User: The target is a cytidylyltransferase domain-containing protein from Enterococcus, with this sequence: MNVHAFIQARSTSTRLAGKVTMTIAGKTIIEHIYEKLNSMDVIDQVVVVTPANESNAGLINFLSKKELFVFCGDEQNVLSRYIEAGKFYQSDIIIRATGDNPLIEESLINRLVQSHIENKNDYTYCSDAPLGTSIEVVNWATLARLPEMEITEAHKEHVTLFIKDNPEQFKIGKLSAETKLTHSNVRLTVDTKEDFELMEQLGKVFPAFPYLSFQELERFYEEQPKLFKINSHIIQR

The starting minibinder is: MEKLSEEEKEKYYILEEATTDAVAKAEAKELKKKAMRLHMYLQRGVVFGKLENFNEEVDEIIAGLRERGLDETAELFEKYRS

Modelled complex:
């Protein structure tokens, strides 16, 4: 049974120009995510999934030089990229990560994958994780069926949205992150310069960045709550 | 980057098909990983321009496939040279 992590990424950002080349603690955000996922025993393969176009050429060349696996798929249809990549890699279970979340939490990822397999779910997610700390788990076969259904452009763009919109048609698992940070409204994704500034501060404070548990983040939040206000005004889209 | 001729694109498509078959059929983890990596570079080359120096990599994959009895898959890689 092949458990593969797909990191959805592209080089352009509407809110933070040059994000894909910016570094924290000597590595780009996508390197941090890739290395974290690749270090996990539950994950058999990590692949960056990106559009096959000239605007991504710099990202694709950068990743290739770092010997990170990249799959170039459909320019416009994100769901199609996942289906194509999963077919090629012979993926059974896909962990969906996006290229803006360096603080995805390893213990939570392990729990999500384990629950997905044990319960034989189609889709498994965490609904209460602090923004930027979780991933989604979905069967390749489940994604491969979606084009045969009445899906919208939004469903193609957001990959798992059709499943969430039609929960009665799928076996869905839901876990709690089990962290006090659920109620803190912290923002740990990187879309804006304020988000990046917070990550830079965390990288300076924690030598183990980005390998931070919820317990470590909770303690730091209690000790330095003002730091997390750097990006507290940002509205997630 | 130097654009591919139509003849060069056709050869890259042959290798892409061969890498897809190798990933599907090879059980040896190292051989499968070699095929996956070559496929990644071919996708880059078809879209963004010419690749160089892959003949030795292709020959190593062919030899590995033949050693393991995957002769039909090895023949797909050999079509690259025709």
């Amino acid at each position: 049974m092949n458990v593969h992590a797909f990191i959805q990424a592209r080089s352009t950002s509407t809110r933070l120009a040059g994000k894909v080349t910016m570094t924290i603690a000597g590595k780009t955000i996508i390197e941090h995510i890739y290395e974290k996922l690749n270090s996990m025993d539950v994950i058999d393969q990590v692949v960056v999934v990106t559009p096959a176009n000239e605007s991504n050429a710099g990202l694709i060349n950068f990743l290739s030089k770092k010997e990170l696996f990249v799959f170039c798929g459909d320019e416009q249809n994100v769901l199609s990229r996942y289906i194509e990549a999963g077919k090629f890699y012979q993926s059974d279970i896909i962990i969906r990560a996006t290229g803006d979340n360096p603080l995805i939490e390893e213990s939570l990822i392990n729990r999500l994958v384990q629950s997905h397999i044990e319960n034989k779910n189609d889709y498994t997610y965490c609904s209460d994780a602090p923004l930027g700390t979780s991933i989604e788990v979905v069967n390749w076969a489940t994604l491969a069926r979606l084009p045969e259904m009445e899906i919208t452009e939004a469903h193609k763009e957001h990959v798992t949205l059709f499943i969430k919109d039609n929960p009665e048609q799928f076996k869905i698992g839901k876990l709690s992150a089990e962290t006090k940070l659920t109620h803190s409204n912290v923002r740990l994704t990187v879309d804006t310069k304020e988000d990046f500034e917070l990550m830079e501060q965390l990288g300076k404070v924690f030598p183990a960045f980005p390998y931070l548990s919820f317990q470590e983040l909770e303690r730091f939040y209690e000790e330095q709550p003002k730091l997390f206000k750097i990006n507290s005004h940002i509205i997630q889209r | 980057m130097e654009k591919l001729s139509e003849e060069e694109k056709e050869k890259y498509y042959i290798l892409e098909e061969a890498t897809t078959d190798a990933v599907a059929k090879a059980e040896a983890k190292e051989l499968k990983k070699k095929a996956m990596r070559l496929h990644m570079y071919l996708q880059r080359g078809v879209v963004f321009g010419k690749l160089e120096n892959f003949n030795e990599e292709v020959d190593e994959i062919i030899a590995g496939l033949r050693e393991r009895g995957l002769d039909e898959t090895a023949e797909l890689f050999e079509k690259y040279r025709s």

All structures and binding outcomes here are computed predictions rather than measurements.

Tell me if R37F in the binder compromises predicted binding.

Reply: Yes, predicted binding is compromised. R37, on the binder's second helix, rests against the target's F69. The phenylalanine mutant cannot be placed reliably on the target, so its contacts are unknown. An aromatic ring might seem a natural partner for F69, but the site may prefer arginine's flexible stem and charged tip. The starting design remains the template, the design on which the next mutant is built.

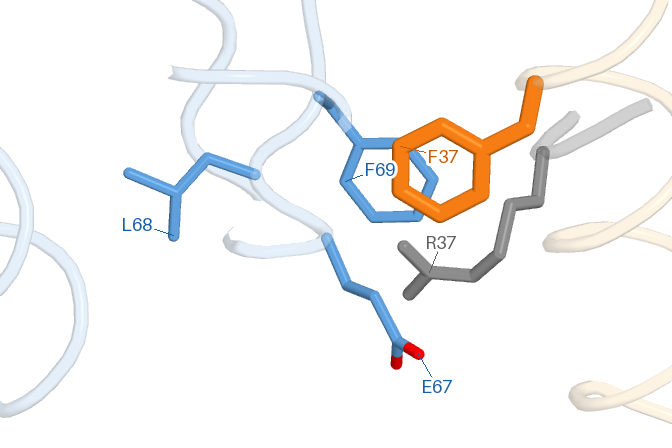
R37F is shown with the old side chain in gray, the new one in orange, and target residues E67, L68 and F69 in blue. The close-ups each come from a single predicted structure, whose polar contacts are dashed; the text goes by what most predictions agree on, which may be fewer bonds.

User: Would V23L likely compromise the binder's hold on the target?

Reply: Yes, the hold is predicted to loosen greatly. V23, on the binder's first helix, sits against the target's F88, and with leucine there no dependable bound arrangement emerges. Both side chains are hydrophobic, so the likely problem is shape: the longer leucine may not fit where the compact valine does.

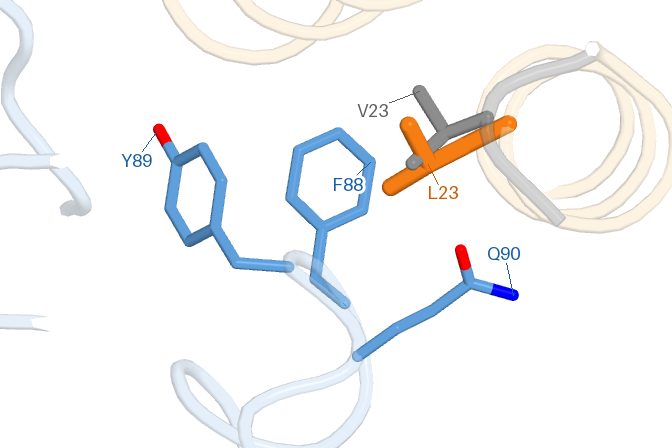
V23L is shown with target residues F88, Y89 and Q90.

User: In your opinion, does H39G push the predicted affinity up or down?

Reply: Down, and by a lot in the prediction. The binder's H39, on the second helix, contacts the target's F71 and F88, whereas the mutant's position on the target is uncertain. Glycine has no side chain to offer those aromatic rings, and it also tends to destabilize helices. Either effect could account for the loss.

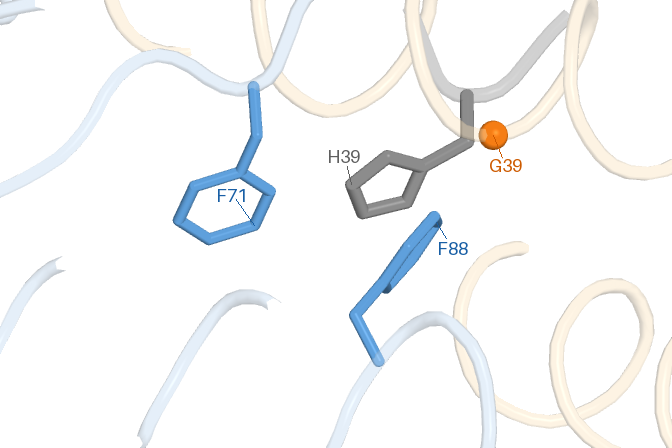
H39G is shown with target residues F71 and F88.

User: Is M40F likely to hurt the interaction with the target?

Reply: No, it is predicted to help greatly. M40, on the binder's second helix, lies against the target's F69 and V70. F40 keeps V70 and trades F69 for the target's I60, S64 and C72, spanning a helix and a strand. The broad, rigid ring probably fills this largely hydrophobic space better than methionine does.

Elsewhere, the binder's R44 gains contact with the target's S64, and the binder's V47 with the target's N53, while the binder's Q43 loses contact with the target's F71. The M40F mutant becomes the template.

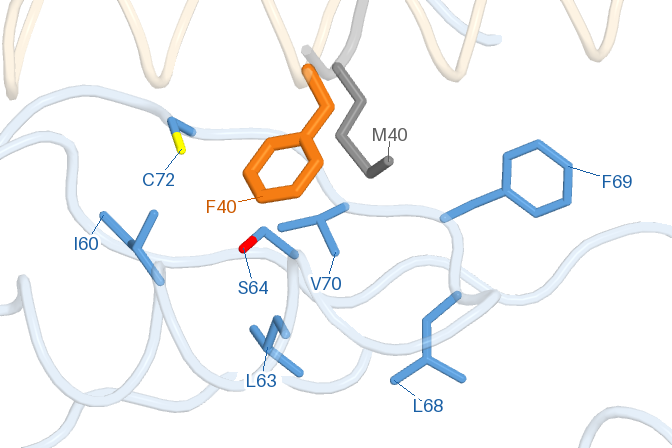
M40F is shown with target residues I60, L63, S64, L68, F69, V70 and C72.

User: Would the Q43S mutant be expected to bind less well than the template?

Reply: Yes, it is predicted to bind less well. Q43, on the binder's second helix, touches the target's C72 and forms a hydrogen bond to its backbone. Serine keeps the contact but loses the bond, presumably because it is too short to reach.

Other contacts shift too. The binder's F40 and F48 pick up the target's L63 and N61, respectively, while the binder's R44 and F48 lose the target's I60 and E54. The missing hydrogen bond is therefore a plausible cause, though perhaps not the only one. The template keeps Q43.

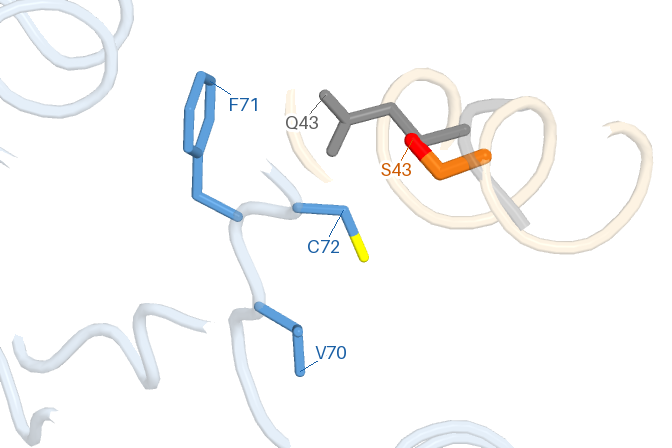
Q43S is shown with target residues V70, F71 and C72.

User: Tell me if T19Q compromises predicted binding.

Reply: Yes, predicted binding is severely compromised. T19, on the binder's first helix, only grazes the target's F88, yet the glutamine mutant has no well-defined placement on the target. So slight a contact does not explain so large a loss. One possibility is that a longer polar side chain is poorly accommodated beside the aromatic ring.

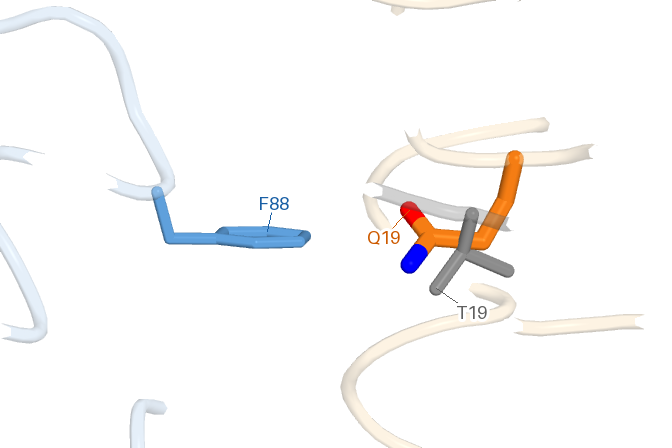
T19Q is shown with target residue F88.

User: Would R37Q likely loosen the binder's hold?

Reply: Yes, the modelled hold is far weaker. In the template, the binder's R37 still leans on the target's F69, but with glutamine the complex cannot be predicted with any assurance. Glutamine is polar and flexible, but shorter and uncharged. Together with R37F, this suggests that arginine's reach, its positive charge, or both matter here.

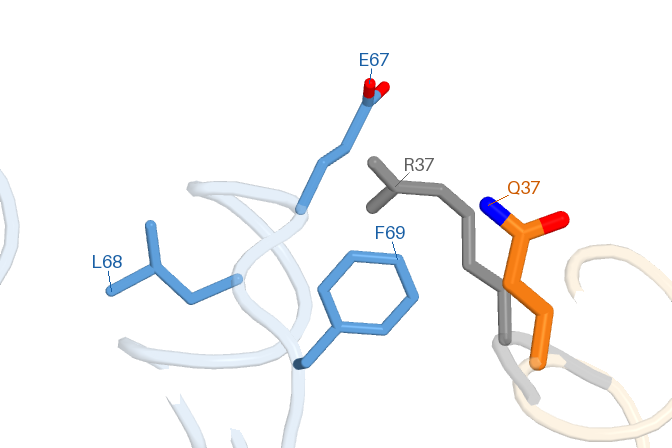
R37Q is shown with target residues E67, L68 and F69.

User: Which way does V47S push the predicted affinity, up or down?

Reply: The predicted affinity goes sharply down. V47, on the binder's second helix, nestles against A52 and N53 in a target loop. The serine mutant gives no trustworthy picture of the interface. Serine is smaller and polar, so it probably fails to supply the nonpolar surface that valine presents to this loop.

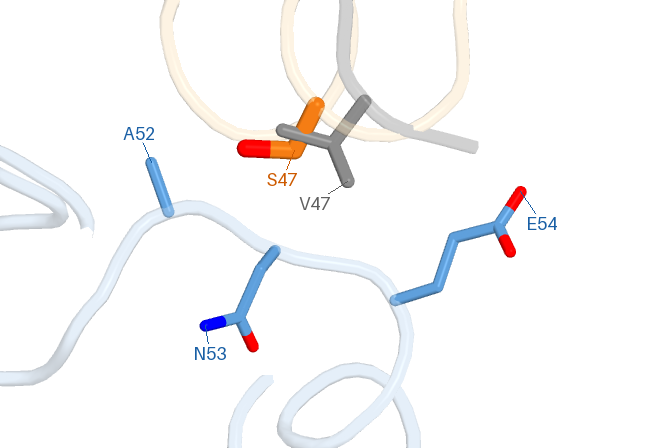
V47S is shown with target residues A52, N53 and E54.

User: Could you tell me whether T19L is likely to hurt the interaction?

Reply: It is actually predicted to help. Like threonine, leucine at this first-helix position only brushes the target's F88, and the contact changes appear elsewhere. The binder's F40 gains the target's L63, and the binder's Y41 now touches the target's S64 and forms a hydrogen bond to its backbone. Meanwhile, the binder's M36 and F48 lose contact with the target's F88 and E54, respectively.

The benefit may be indirect, with leucine steadying the first helix or adjusting how the binder's helices sit together. Glutamine also suits helices yet fares badly here, so leucine's hydrophobic character or shape probably matters. The template now carries T19L/M40F.

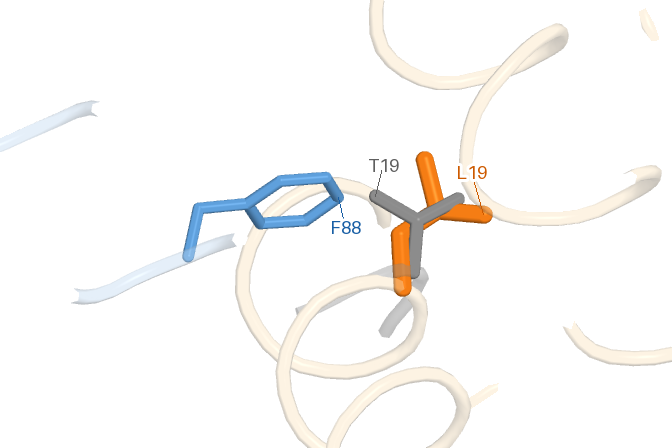
T19L is shown with target residue F88.

User: Would the M36Q mutant be expected to bind less well than this template?

Reply: Yes, far less well, according to the prediction. M36, on the binder's second helix, lies against the target's F69 and Y89, and with glutamine it is unclear how the binder would sit. The two side chains are similar in length, which points to chemistry: a polar amide is probably a poor replacement for methionine's thioether beside these aromatic rings.

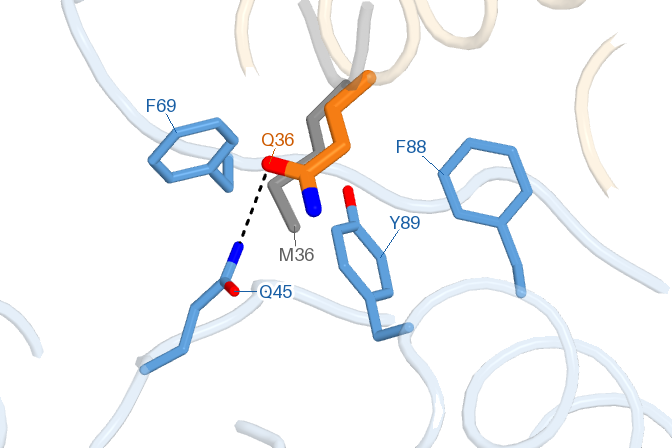
M36Q is shown with target residues Q45, F69, F88 and Y89.

User: Tell me if T20A compromises predicted binding.

Reply: Yes, predicted binding suffers badly. T20, on the binder's first helix, presses against the target's F88, while the alanine mutant yields no reliable complex. Alanine generally favors helices, so the likelier cause is the loss of threonine's branched shape against the ring, or of its hydroxyl group.

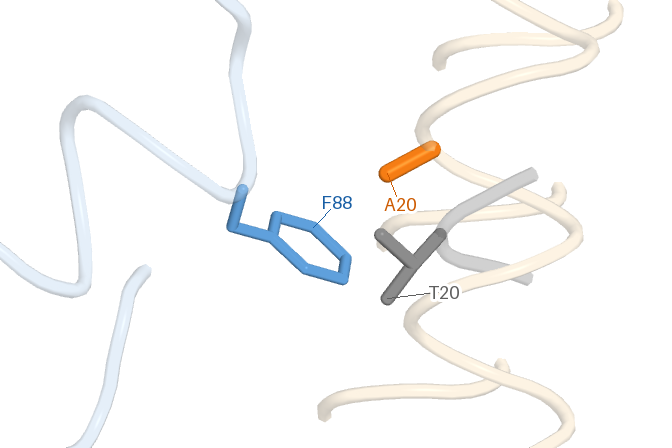
T20A is shown with target residue F88.

User: Would M36D likely compromise the hold on the target?

Reply: Yes, the hold is expected to weaken drastically. The substitution removes the binder methionine that meets the target's F69 and Y89, and the mutant's own contacts cannot be established. Aspartate is short, charged and costly to bury. As with M36Q, the result suggests that this aromatic patch needs a nonpolar partner.

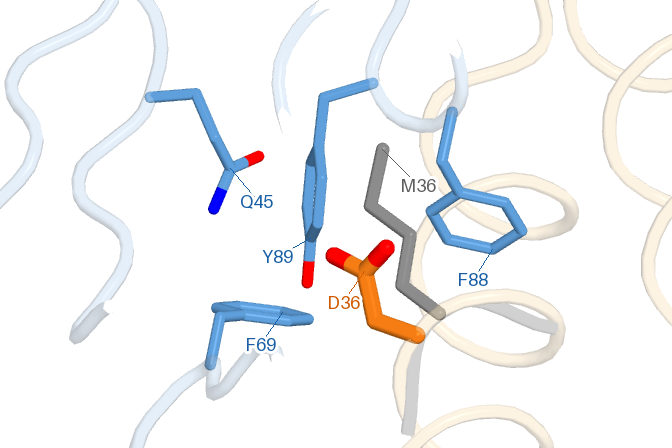
M36D is shown laid onto the template's pose, with target residues Q45, F69, F88 and Y89.

User: In your view, does F48R move the predicted affinity up or down?

Reply: Down, with a large predicted drop. In this template, F48 on the binder's second helix contacts A57 on a target helix. With arginine, no convincing binding position is found. The small, nonpolar alanine probably suits a hydrophobic ring better than a charged group, although that contact alone hardly explains the size of the drop.

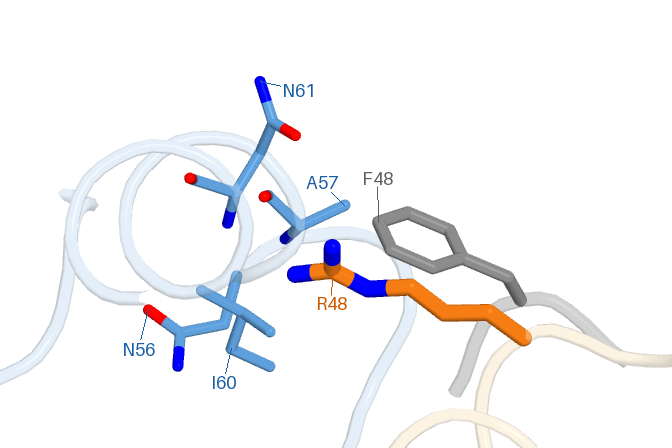
F48R is shown laid onto the template's pose, with target residues N56, A57, I60 and N61.

User: Is R37F likely to hurt the interaction when it is made on the T19L/M40F template?

Reply: Yes, it is predicted to hurt a great deal. Here the binder's R37 forms a salt bridge with the target's E67 as well as resting on the target's F69. The mutant's placement is again unresolved. Phenylalanine cannot pair with the glutamate's charge, which may be why the substitution costs more here than in the starting design.

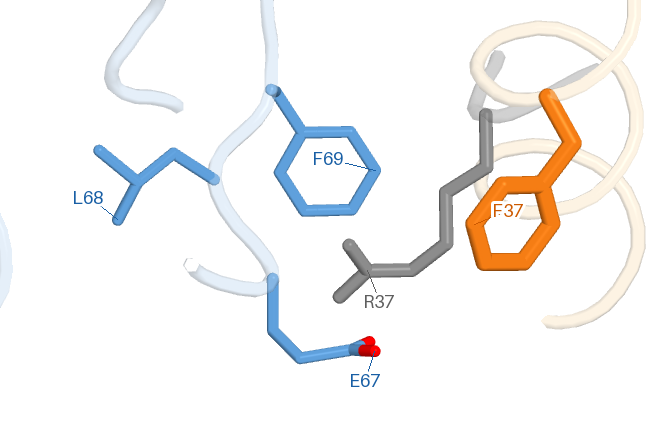
R37F is shown laid onto the template's pose, with target residues E67, L68 and F69.

User: Would the T20L mutant be expected to bind less well than the template?

Reply: Yes, it is predicted to bind far less well. The binder's T20 sits against the target's F88, and leucine leaves the bound arrangement in doubt. Since both the smaller alanine and the larger leucine fare poorly, this position seems to depend on threonine's particular size and branching, or on the hydroxyl that both lack.

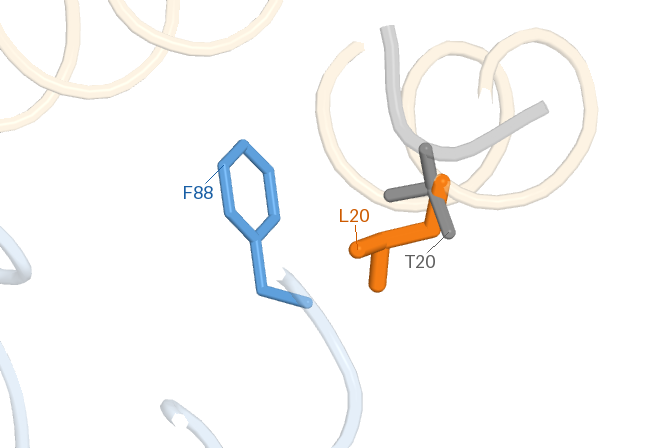
T20L is shown with target residue F88.

User: Which design comes out best overall?

Reply: The T19L/M40F design, which is predicted to bind far better than the starting one and has a confidently modelled interface. Its sequence is: MEKLSEEEKEKYYILEEALTDAVAKAEAKELKKKAMRLHFYLQRGVVFGKLENFNEEVDEIIAGLRERGLDETAELFEKYRS

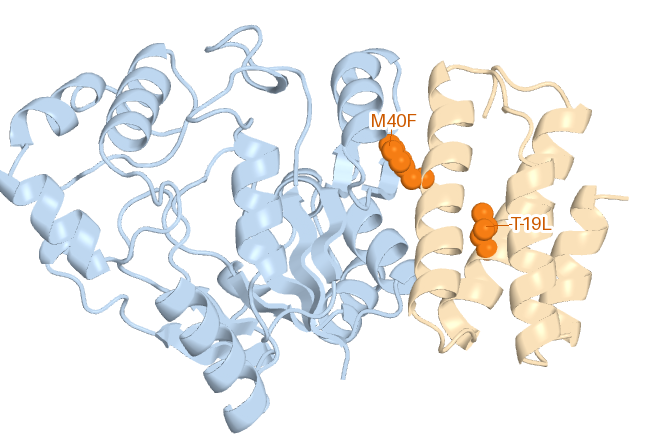
The whole final complex is shown with the target in pale blue, the binder in pale orange, and the T19L/M40F side chains as orange spheres.

User: What does this target want from a binder?

Reply: The predictions favor a binder that covers the target's aromatic residues F69, F71, F88 and Y89 and extends to the neighboring helix. The binder's second helix carries most of this interface. The largest gain comes from phenylalanine at position 40, which reaches the target's I60, L63, S64, V70 and C72. Around it, the predictions favor methionine at 36 against the target's F69 and Y89, histidine at 39 against F71 and F88, valine at 47 by A52 and I60, and phenylalanine at 48 by A57.

Polar side chains with enough reach complement these contacts. Arginine is preferred at binder position 37, where it pairs with the target's E67, and glutamine at 43, where it bonds to the backbone of the target's C72. The binder's Y41 and R44 also form hydrogen bonds with the target's S64, and its K3 forms a salt bridge with the target's E54, though no mutant tests these positions.

On the binder's first helix, the predictions favor the compact, branched T20 and V23 against the target's F88, and leucine over threonine or glutamine at 19. They argue against leucine at 20 or 23, against trimming the side chains at 20, 39 or 43, against neutral replacements for R37, and against polar or charged residues at 36, 47 and 48.